The target was a BON domain-containing protein from a Gammaproteobacteria bacterium.

Target sequence: MVGSEGRTIGEYTDDRGIHTIVKVRLIKEASILARRINVDVHKGVVTLYGRVRSESERRRAKELVVTVKGVTTVEDRLLVRP

Starting antibody Fv, numbered sequentially along each chain: VH: QVQLTESGPGLVAPSQSLSITCTVSGFSEPFELDHWVRQPPGKGLEWLVVINSDDDENYNSALKSRLSISKDNSKSQVFLKMNSLQTDDTAMYYCARDFGMEYWGQGTTLTVSS VL: DIELTQSPATLSVTPGDSVSLSCRASQSVSDFLHWYQQKSHESPRLLIKYASEPVSGIPSRFSGSGSGTDFTLSINSVETEDFGMYFCQQALRGPWTFGGGTKLEIK

Folding the sequences together gives this model.
């Protein structure tokens, strides 16, 4: 019988893997103050919230996330606070 | 500051393989995207493939079985390979860099003809 | 794959006219929509990123709007150097896709 959710054990690990990759990319990026950005991942949907210092920082954070394997969409809830 | 230059064979016969090189110079970001895009004569732009700094690859769905991308970071080069060429693969081939494709090469023409 | 439909295929205008070019996505791309200009015998040039953000150095007569599935590139008071092809491109989800283009030509 097919499983009720259609998910494998790897699907949950994928969200944790996505979260880790996103955090690492944000931390490595010189133009981003990663400690002010919070990341949630649920079924490939990444939500970014917290504060960024500029629109350029907001855009860069979204760019780094949307290219992560397994991400289906990015929910941008960042606030620009110079 | 970033400059991209494509180089390739120019003319190839049908059923053979394309191999073209993009050489990148100038400033590097810690995380970058490198794309290949083509344009048949008189037609629109067709995105082919991207490779990112983590070596993840994403391909045009219709062409995936014939395409591969790779890079040599020590030489700042990105490579496109396309197998089983047909005459309708005749196009200008561009490499481009960044998330919005802000940096483009001048392109290299591929003609597939017997 | 996310399809982008650009309309009209051709716009014939006189310099000084204002125009709007449409790009419609088959599913939401949020604001991950970019606009390019391509003049004859040239590489594409990025004009507008993220639907509405002009690239540094582009003329102020170019502006973009929209979100989700419907996007517009506006050119206020077209100049002779603006004639050429215009492409939209989505970058939310791979495979990335371009629209078919709109040709802006002199009437």

All structures and binding outcomes here were computed, not measured.

The first round combined heavy Phe31Trp, heavy Asn52Ala and light Glu53Asp, and was computed to be strongly unfavorable. In the parent, the best design so far, heavy Phe31 lay against target Arg25, Leu64 and Thr67, heavy Asn52 grazed Arg25 and Thr67, and light Glu53 formed a salt bridge with target Arg59. The variant could not be placed reliably. The larger tryptophan may have fitted poorly, but no substitution was isolated.

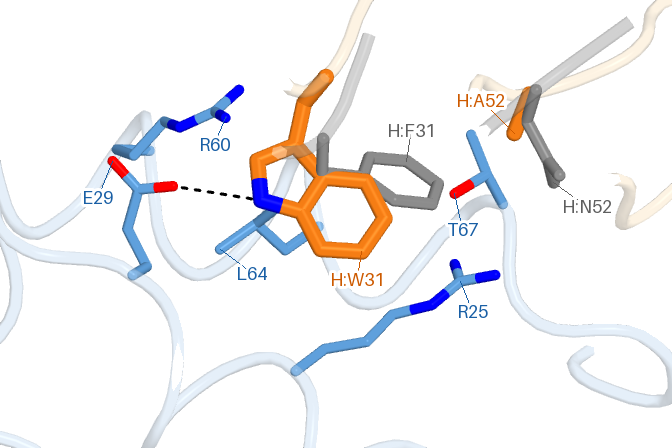
Heavy Phe31Trp and Asn52Ala near target Arg25, Glu29, Arg60, Leu64 and Thr67, with old side chains gray, new ones orange and target residues blue. Dashes in these pictures mark polar contacts in a single prediction; the discussion ignores those that don't recur across predictions.

With light Phe32Glu and Lys49Asp, round 2 was expected to give a much weaker binder. Replacing light Lys49 removed a positive charge near target Arg59, but light Phe32 had rested on target Lys62 and Val66. No dependable binding mode emerged. Glutamate is a poor partner for valine, so losing the ring may have outweighed any better charge match.

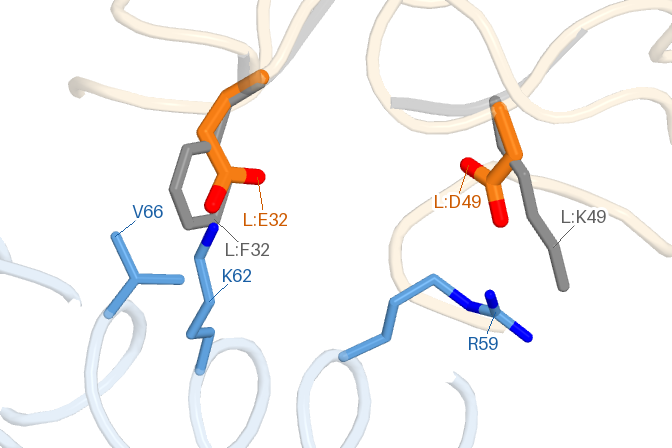
Light Phe32Glu and Lys49Asp, overlaid on the parent's pose, with target Arg59, Lys62 and Val66.

Round 3 introduced light Asp31Ser, Phe32Tyr and Tyr50Gln, a set computed to be highly unfavorable. Light Asp31 had paired with target Lys62, while light Tyr50 had covered target Arg59 and Glu63 and hydrogen-bonded to the latter. The variant's position was uncertain, perhaps because an acid and an aromatic ring facing this charged helix were removed together.

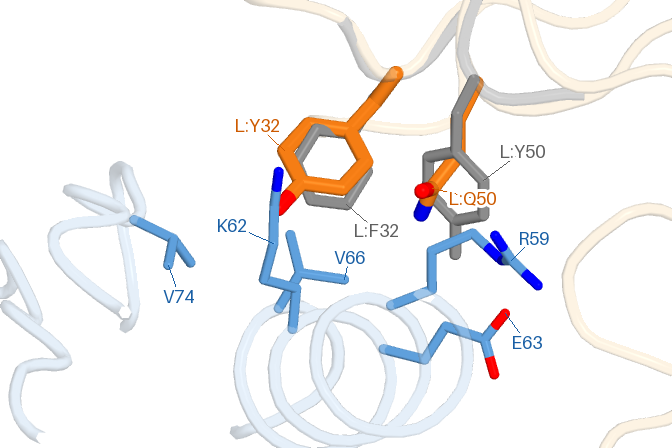
Light Phe32Tyr and Tyr50Gln, overlaid on the parent's pose, with target Arg59, Lys62, Glu63, Val66 and Val74.

Heavy Pro30Tyr and Asp54Ser, in round 4, made for a weaker expected binder. Heavy Pro30 had only brushed target Lys28 and Glu29, whereas heavy Asp54 in CDR-H2 had a salt bridge to target Arg25, which neutral serine cannot form. Without a trustworthy pose, that loss could not be separated from any effect of proline's removal on the loop.

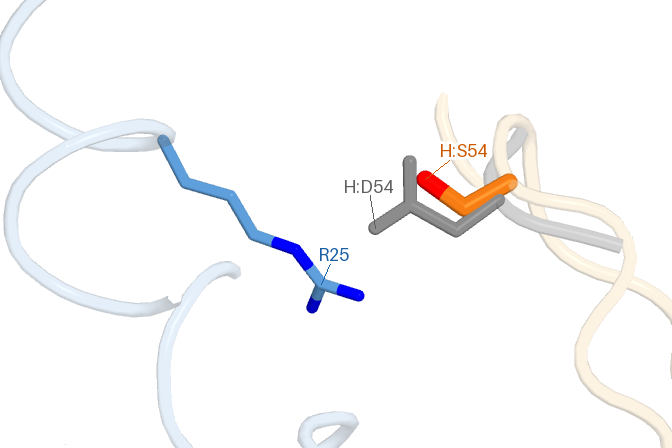
Heavy Asp54Ser, overlaid on the parent's pose, with target Arg25.

In round 5, heavy Glu29Ser, heavy Leu33Tyr and light Tyr50Arg were computed to be very unfavorable. The serine removed an acid near the target's own Glu29, yet no clear complex resulted. Possibly tyrosine was too large where heavy Leu33 had met target Thr67, or the new arginine was repelled by target Arg59.

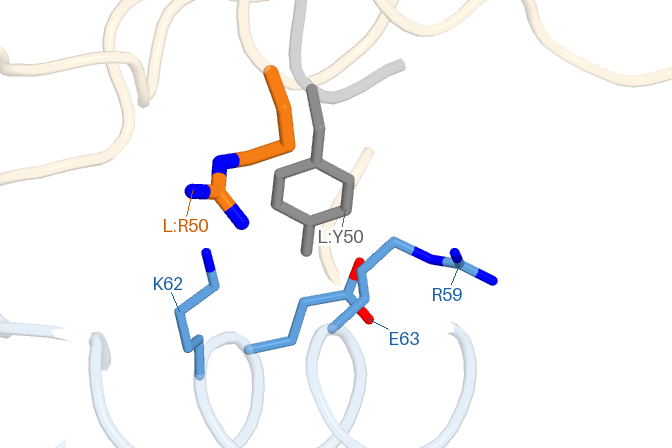
Light Tyr50Arg with target Arg59, Lys62 and Glu63.

Light Asp31Asn and Glu53Ser came in round 6, and a far weaker binder was expected. The two acids had formed salt bridges with target Lys62 and Arg59, respectively. Their neutral replacements left the docking unresolved, suggesting that this basic stretch of helix needed some negative charge opposite it.

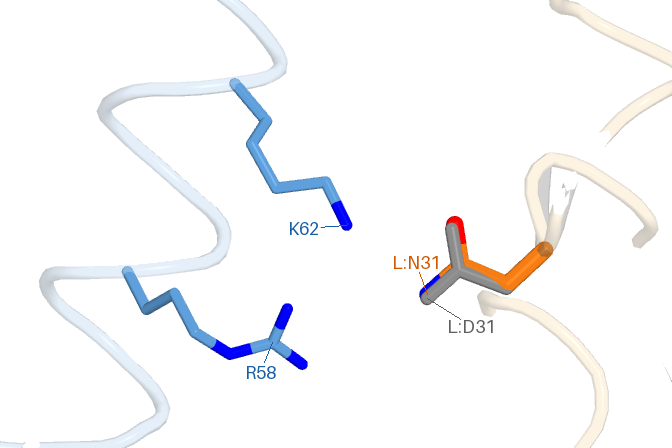
Light Asp31Asn, overlaid on the parent's pose, with target Arg58 and Lys62.

Round 7 paired heavy Asn58Leu with light Gly94Ile and was computed to be favorable. Neither original residue had touched the target consistently. The leucine, in CDR-H2, now lay against target Thr67 and Lys69, and the isoleucine, in CDR-L3, just reached target Val66. Light Ser30 gained a hydrogen bond to target Lys62, and light Asp31 a salt bridge to target Arg58, though it also neared the like-charged Glu55. Heavy Phe31 lost contact with target Arg25, and light Phe32 with target Val66. Added nonpolar contact around the helix's end plausibly helped, and both substitutions entered the parent.

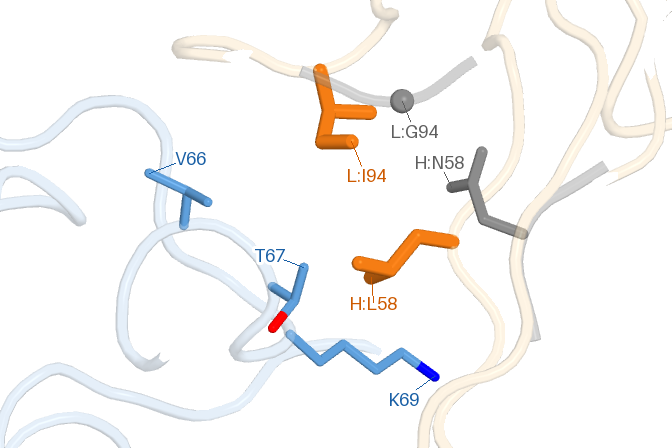
Heavy Asn58Leu and light Gly94Ile with target Val66, Thr67 and Lys69.

For round 8, heavy Leu58Ile with light Phe32Tyr and Leu92Tyr gave a weaker expected binder. The isoleucine kept the leucine's contacts. Light Tyr32 hydrogen-bonded to target Arg58 and Asp76, and light Tyr92 reached target Thr73 and made a backbone hydrogen bond to Lys62. However, light positions 32 and 50 both stopped packing against target Glu63, and light Ser30 lost its bond to Lys62. The new contacts apparently did not repay those losses.

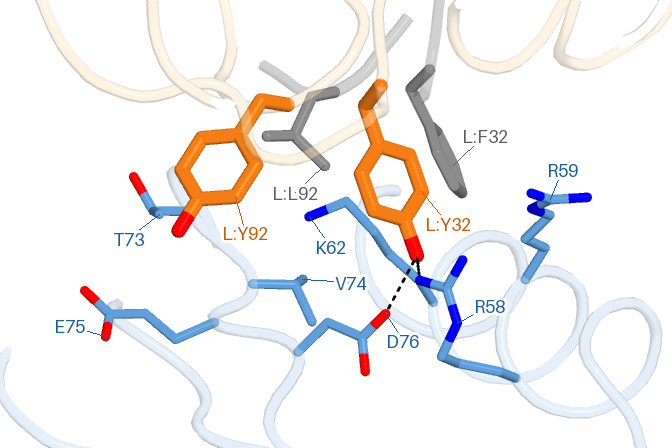
Light Phe32Tyr and Leu92Tyr with target Arg58, Arg59, Lys62, Thr73, Val74, Glu75 and Asp76.

The round 9 pair, light Tyr50Thr and Arg93Tyr, was computed to be strongly unfavorable. Light Arg93 had hydrogen-bonded to the backbone of target Thr72, and threonine was probably too short to span target Arg59 and Glu63 as light Tyr50 had. No reliable structure was available to tell these effects apart.

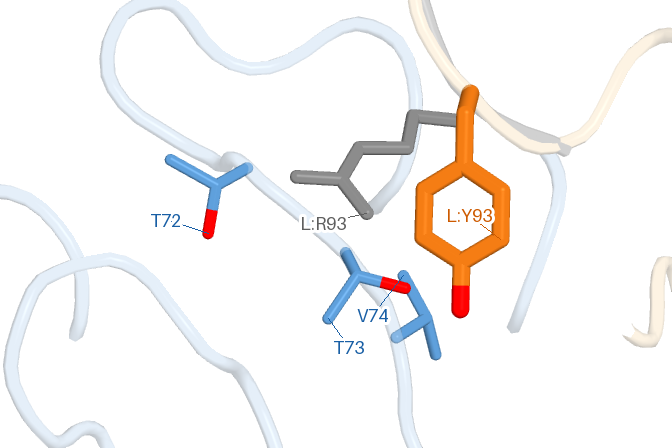
Light Arg93Tyr, overlaid on the parent's pose, with target Thr72, Thr73 and Val74.

Round 10 tried heavy Leu33Glu and light Ala91Ser, which were expected to yield a weaker binder. The glutamate found a salt bridge with target Arg60 but gave up the leucine's contact with target Thr67. Light position 91 still only skimmed target Val66, and light Phe32 came off target Glu63. An ion pair seemed a poor exchange for the lost packing.

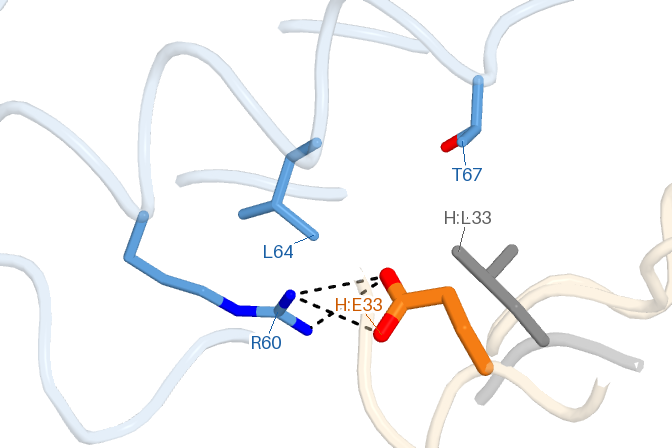
Heavy Leu33Glu with target Arg60, Leu64 and Thr67.

Heavy Glu32Thr, heavy Asn52Ala and light Arg93Lys made up round 11 and were computed to be unfavorable. Heavy position 32 had no lasting contact either way. The alanine lost the asparagine's hydrogen bond to the target Thr67 backbone, and the lysine lost the arginine's to the Thr72 backbone. Heavy Phe31 regained target Arg25, heavy Phe99 shifted from target Val66 to Leu64, and light Ser30 released target Lys62. The missing hydrogen bonds may have outweighed the repacking.

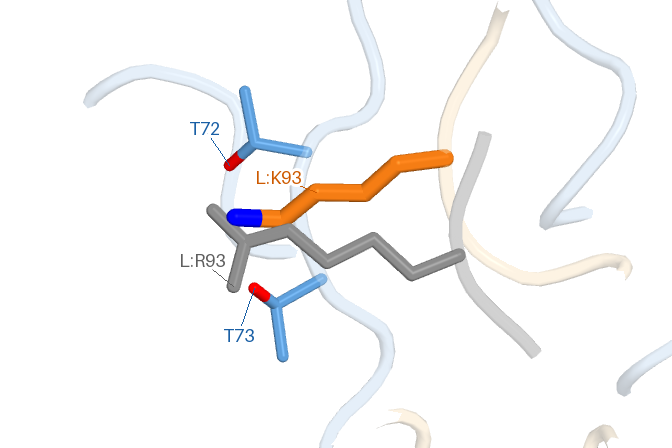
Light Arg93Lys with target Thr72 and Thr73.

In round 12, light Asp31Pro and Tyr50Phe produced what was expected to be a much weaker binder. Light Asp31 had by now bridged target Arg58 and Arg59. Proline removed that charge and constrained the backbone, while phenylalanine lacked the hydroxyl that had bonded to target Glu63. Either could have accounted for the poorly defined complex.

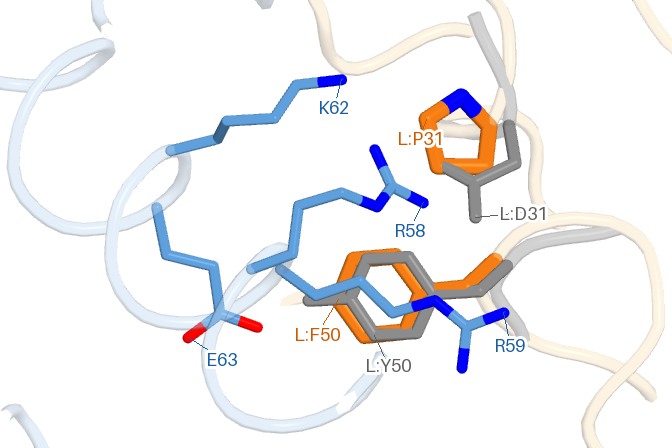
Light Asp31Pro and Tyr50Phe, overlaid on the parent's pose, with target Arg58, Arg59, Lys62 and Glu63.

Light Tyr50Pro and Leu92Arg, in round 13, were computed to be unfavorable. A backbone hydrogen bond to target Arg59 replaced the tyrosine's packing and its bond to Glu63, and the arginine made only glancing contact with target Val66 and Thr73 through Glu75. Heavy Phe31 and Asp56 gained contact with target Arg25 and Lys69, respectively, but light Ser30 and Phe32 loosened. Uncovering target Glu63 was a likely cost.

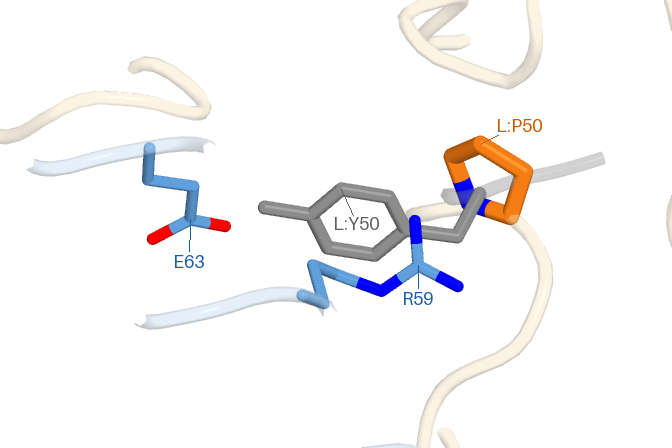
Light Tyr50Pro with target Arg59 and Glu63.

Round 14 combined heavy Leu33Thr, heavy Asp54Ser and light Leu92Gly, and the variant was expected to be a weaker binder. The threonine no longer reached target Thr67, the serine lost the salt bridge to target Arg25, and light position 92 stayed marginal. Light Ser30 and Phe32 also lost contacts with target Lys62 and Glu63. Trimming these side chains seemed to thin the interface without compensation.

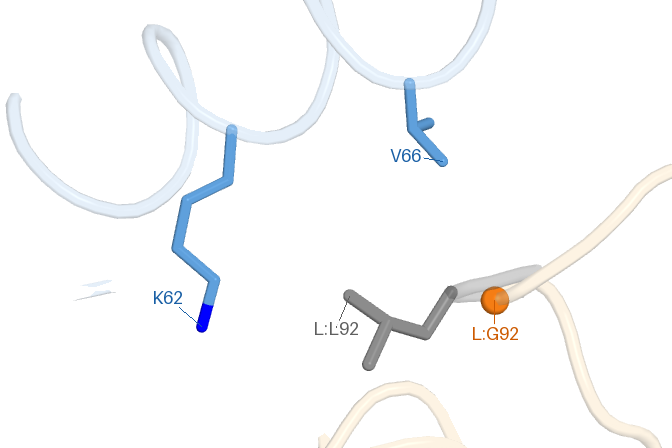
Light Leu92Gly with target Lys62 and Val66.

With light Glu53Asp and Arg93Lys, round 15 was expected to give a stronger binder. The shorter acid kept the salt bridge to target Arg59, though not the packing. The lysine rested against target Thr72 instead of bonding to its backbone, and light Trp96 gained contact with target Val66, a possible source of the benefit. Both were carried forward. Each had appeared in a losing set, in rounds 1 and 11, showing how little a combined result said about its members.

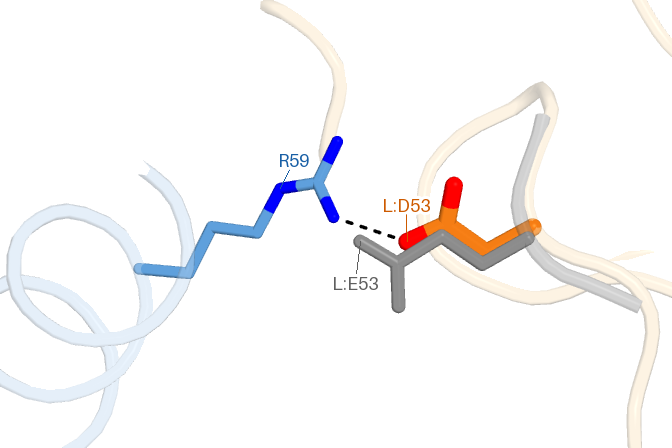
Light Glu53Asp with target Arg59.

Round 16 brought light Asp31Gln and Tyr50Gln, computed to be highly unfavorable. Glutamine could supply neither the charge that had paired with target Arg58 and Arg59 nor the ring that had lain on Arg59 while bonding to Glu63. As in round 3, changing both positions left no credible placement.

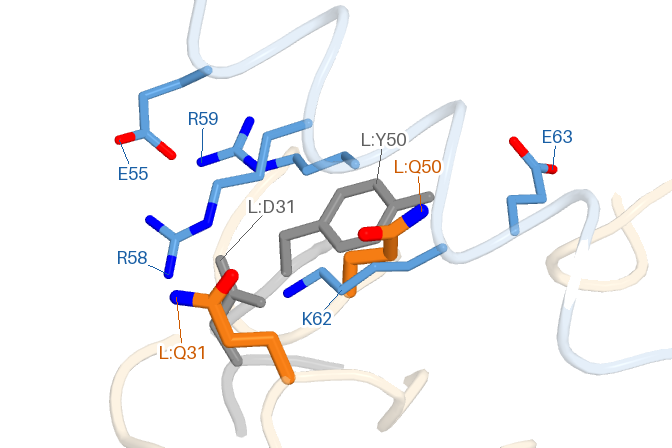
Light Asp31Gln and Tyr50Gln, overlaid on the parent's pose, with target Glu55, Arg58, Arg59, Lys62 and Glu63.

In round 17, heavy Asn52Gln, heavy Phe99Arg and light Asp53Gln were computed to be favorable. Where the asparagine had only grazed the target, the longer heavy Gln52 hydrogen-bonded to Arg25 and to both the side chain and backbone of Thr67. Heavy Arg99, in CDR-H3, gave up packing on target Thr67 but stayed against Glu63 and bonded to its backbone, despite nearby like charges on target Arg25 and Arg60. Light Gln53 lost the salt bridge to target Arg59. The new hydrogen bonds plausibly outweighed these costs, and all three substitutions were kept.

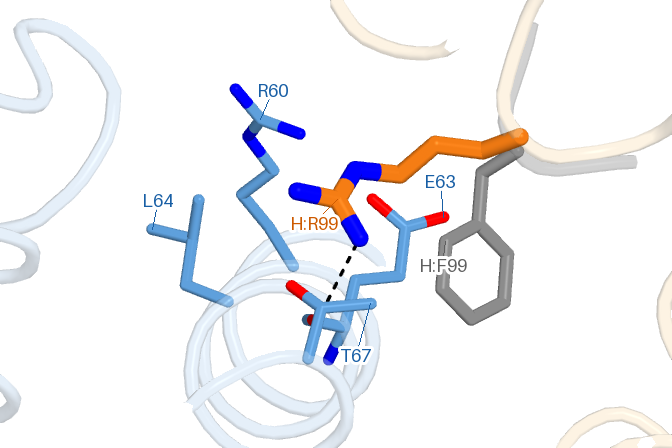
Heavy Phe99Arg with target Arg60, Glu63, Leu64 and Thr67.

This was the best design, with a confidently modelled interface, and was expected to be a far stronger binder than the start. It carried heavy Asn52Gln, Asn58Leu and Phe99Arg, and light Glu53Gln, Arg93Lys and Gly94Ile.

Final sequence: VH: QVQLTESGPGLVAPSQSLSITCTVSGFSEPFELDHWVRQPPGKGLEWLVVIQSDDDELYNSALKSRLSISKDNSKSQVFLKMNSLQTDDTAMYYCARDRGMEYWGQGTTLTVSS VL: DIELTQSPATLSVTPGDSVSLSCRASQSVSDFLHWYQQKSHESPRLLIKYASQPVSGIPSRFSGSGSGTDFTLSINSVETEDFGMYFCQQALKIPWTFGGGTKLEIK

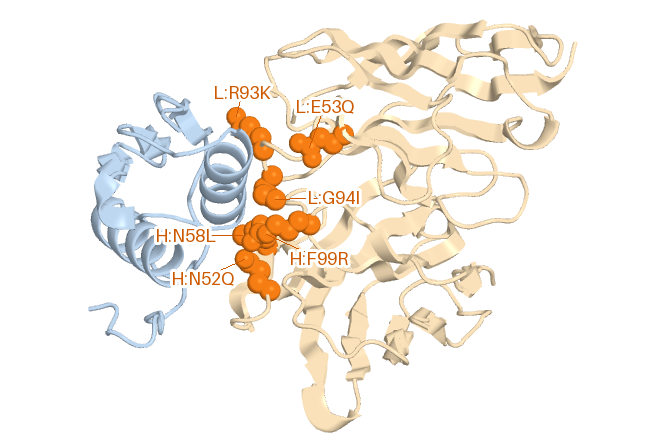
The final complex, with the target pale blue, the binder pale orange and side chains that differ from the start as orange spheres.

Overall, the predictions favored acids facing the target's arginines: light Asp31 at Arg58 and Arg59, heavy Asp54 and Asp56 at Arg25, and heavy Glu32 at Arg60. The acid at light 53 was dispensable in the final setting. They favored aromatic rings over target Arg59, Lys62 and Glu63, supplied by light Phe32 and Tyr50, with the tyrosine hydroxyl bonded to Glu63 and light Ser30 to Lys62. Around target Val66, Thr67 and Lys69, they favored nonpolar side chains such as heavy Leu58 and light Trp96, alongside long hydrogen-bonding ones at heavy 52 and 99.

The changes to avoid were replacing light Asp31 or Tyr50, which occurred only in variants predicted to be weaker, usually by a wide margin, and altering light Phe32, heavy Leu33 or heavy Asp54. Since substitutions always came in groups, these preferences remained inferences from shared patterns.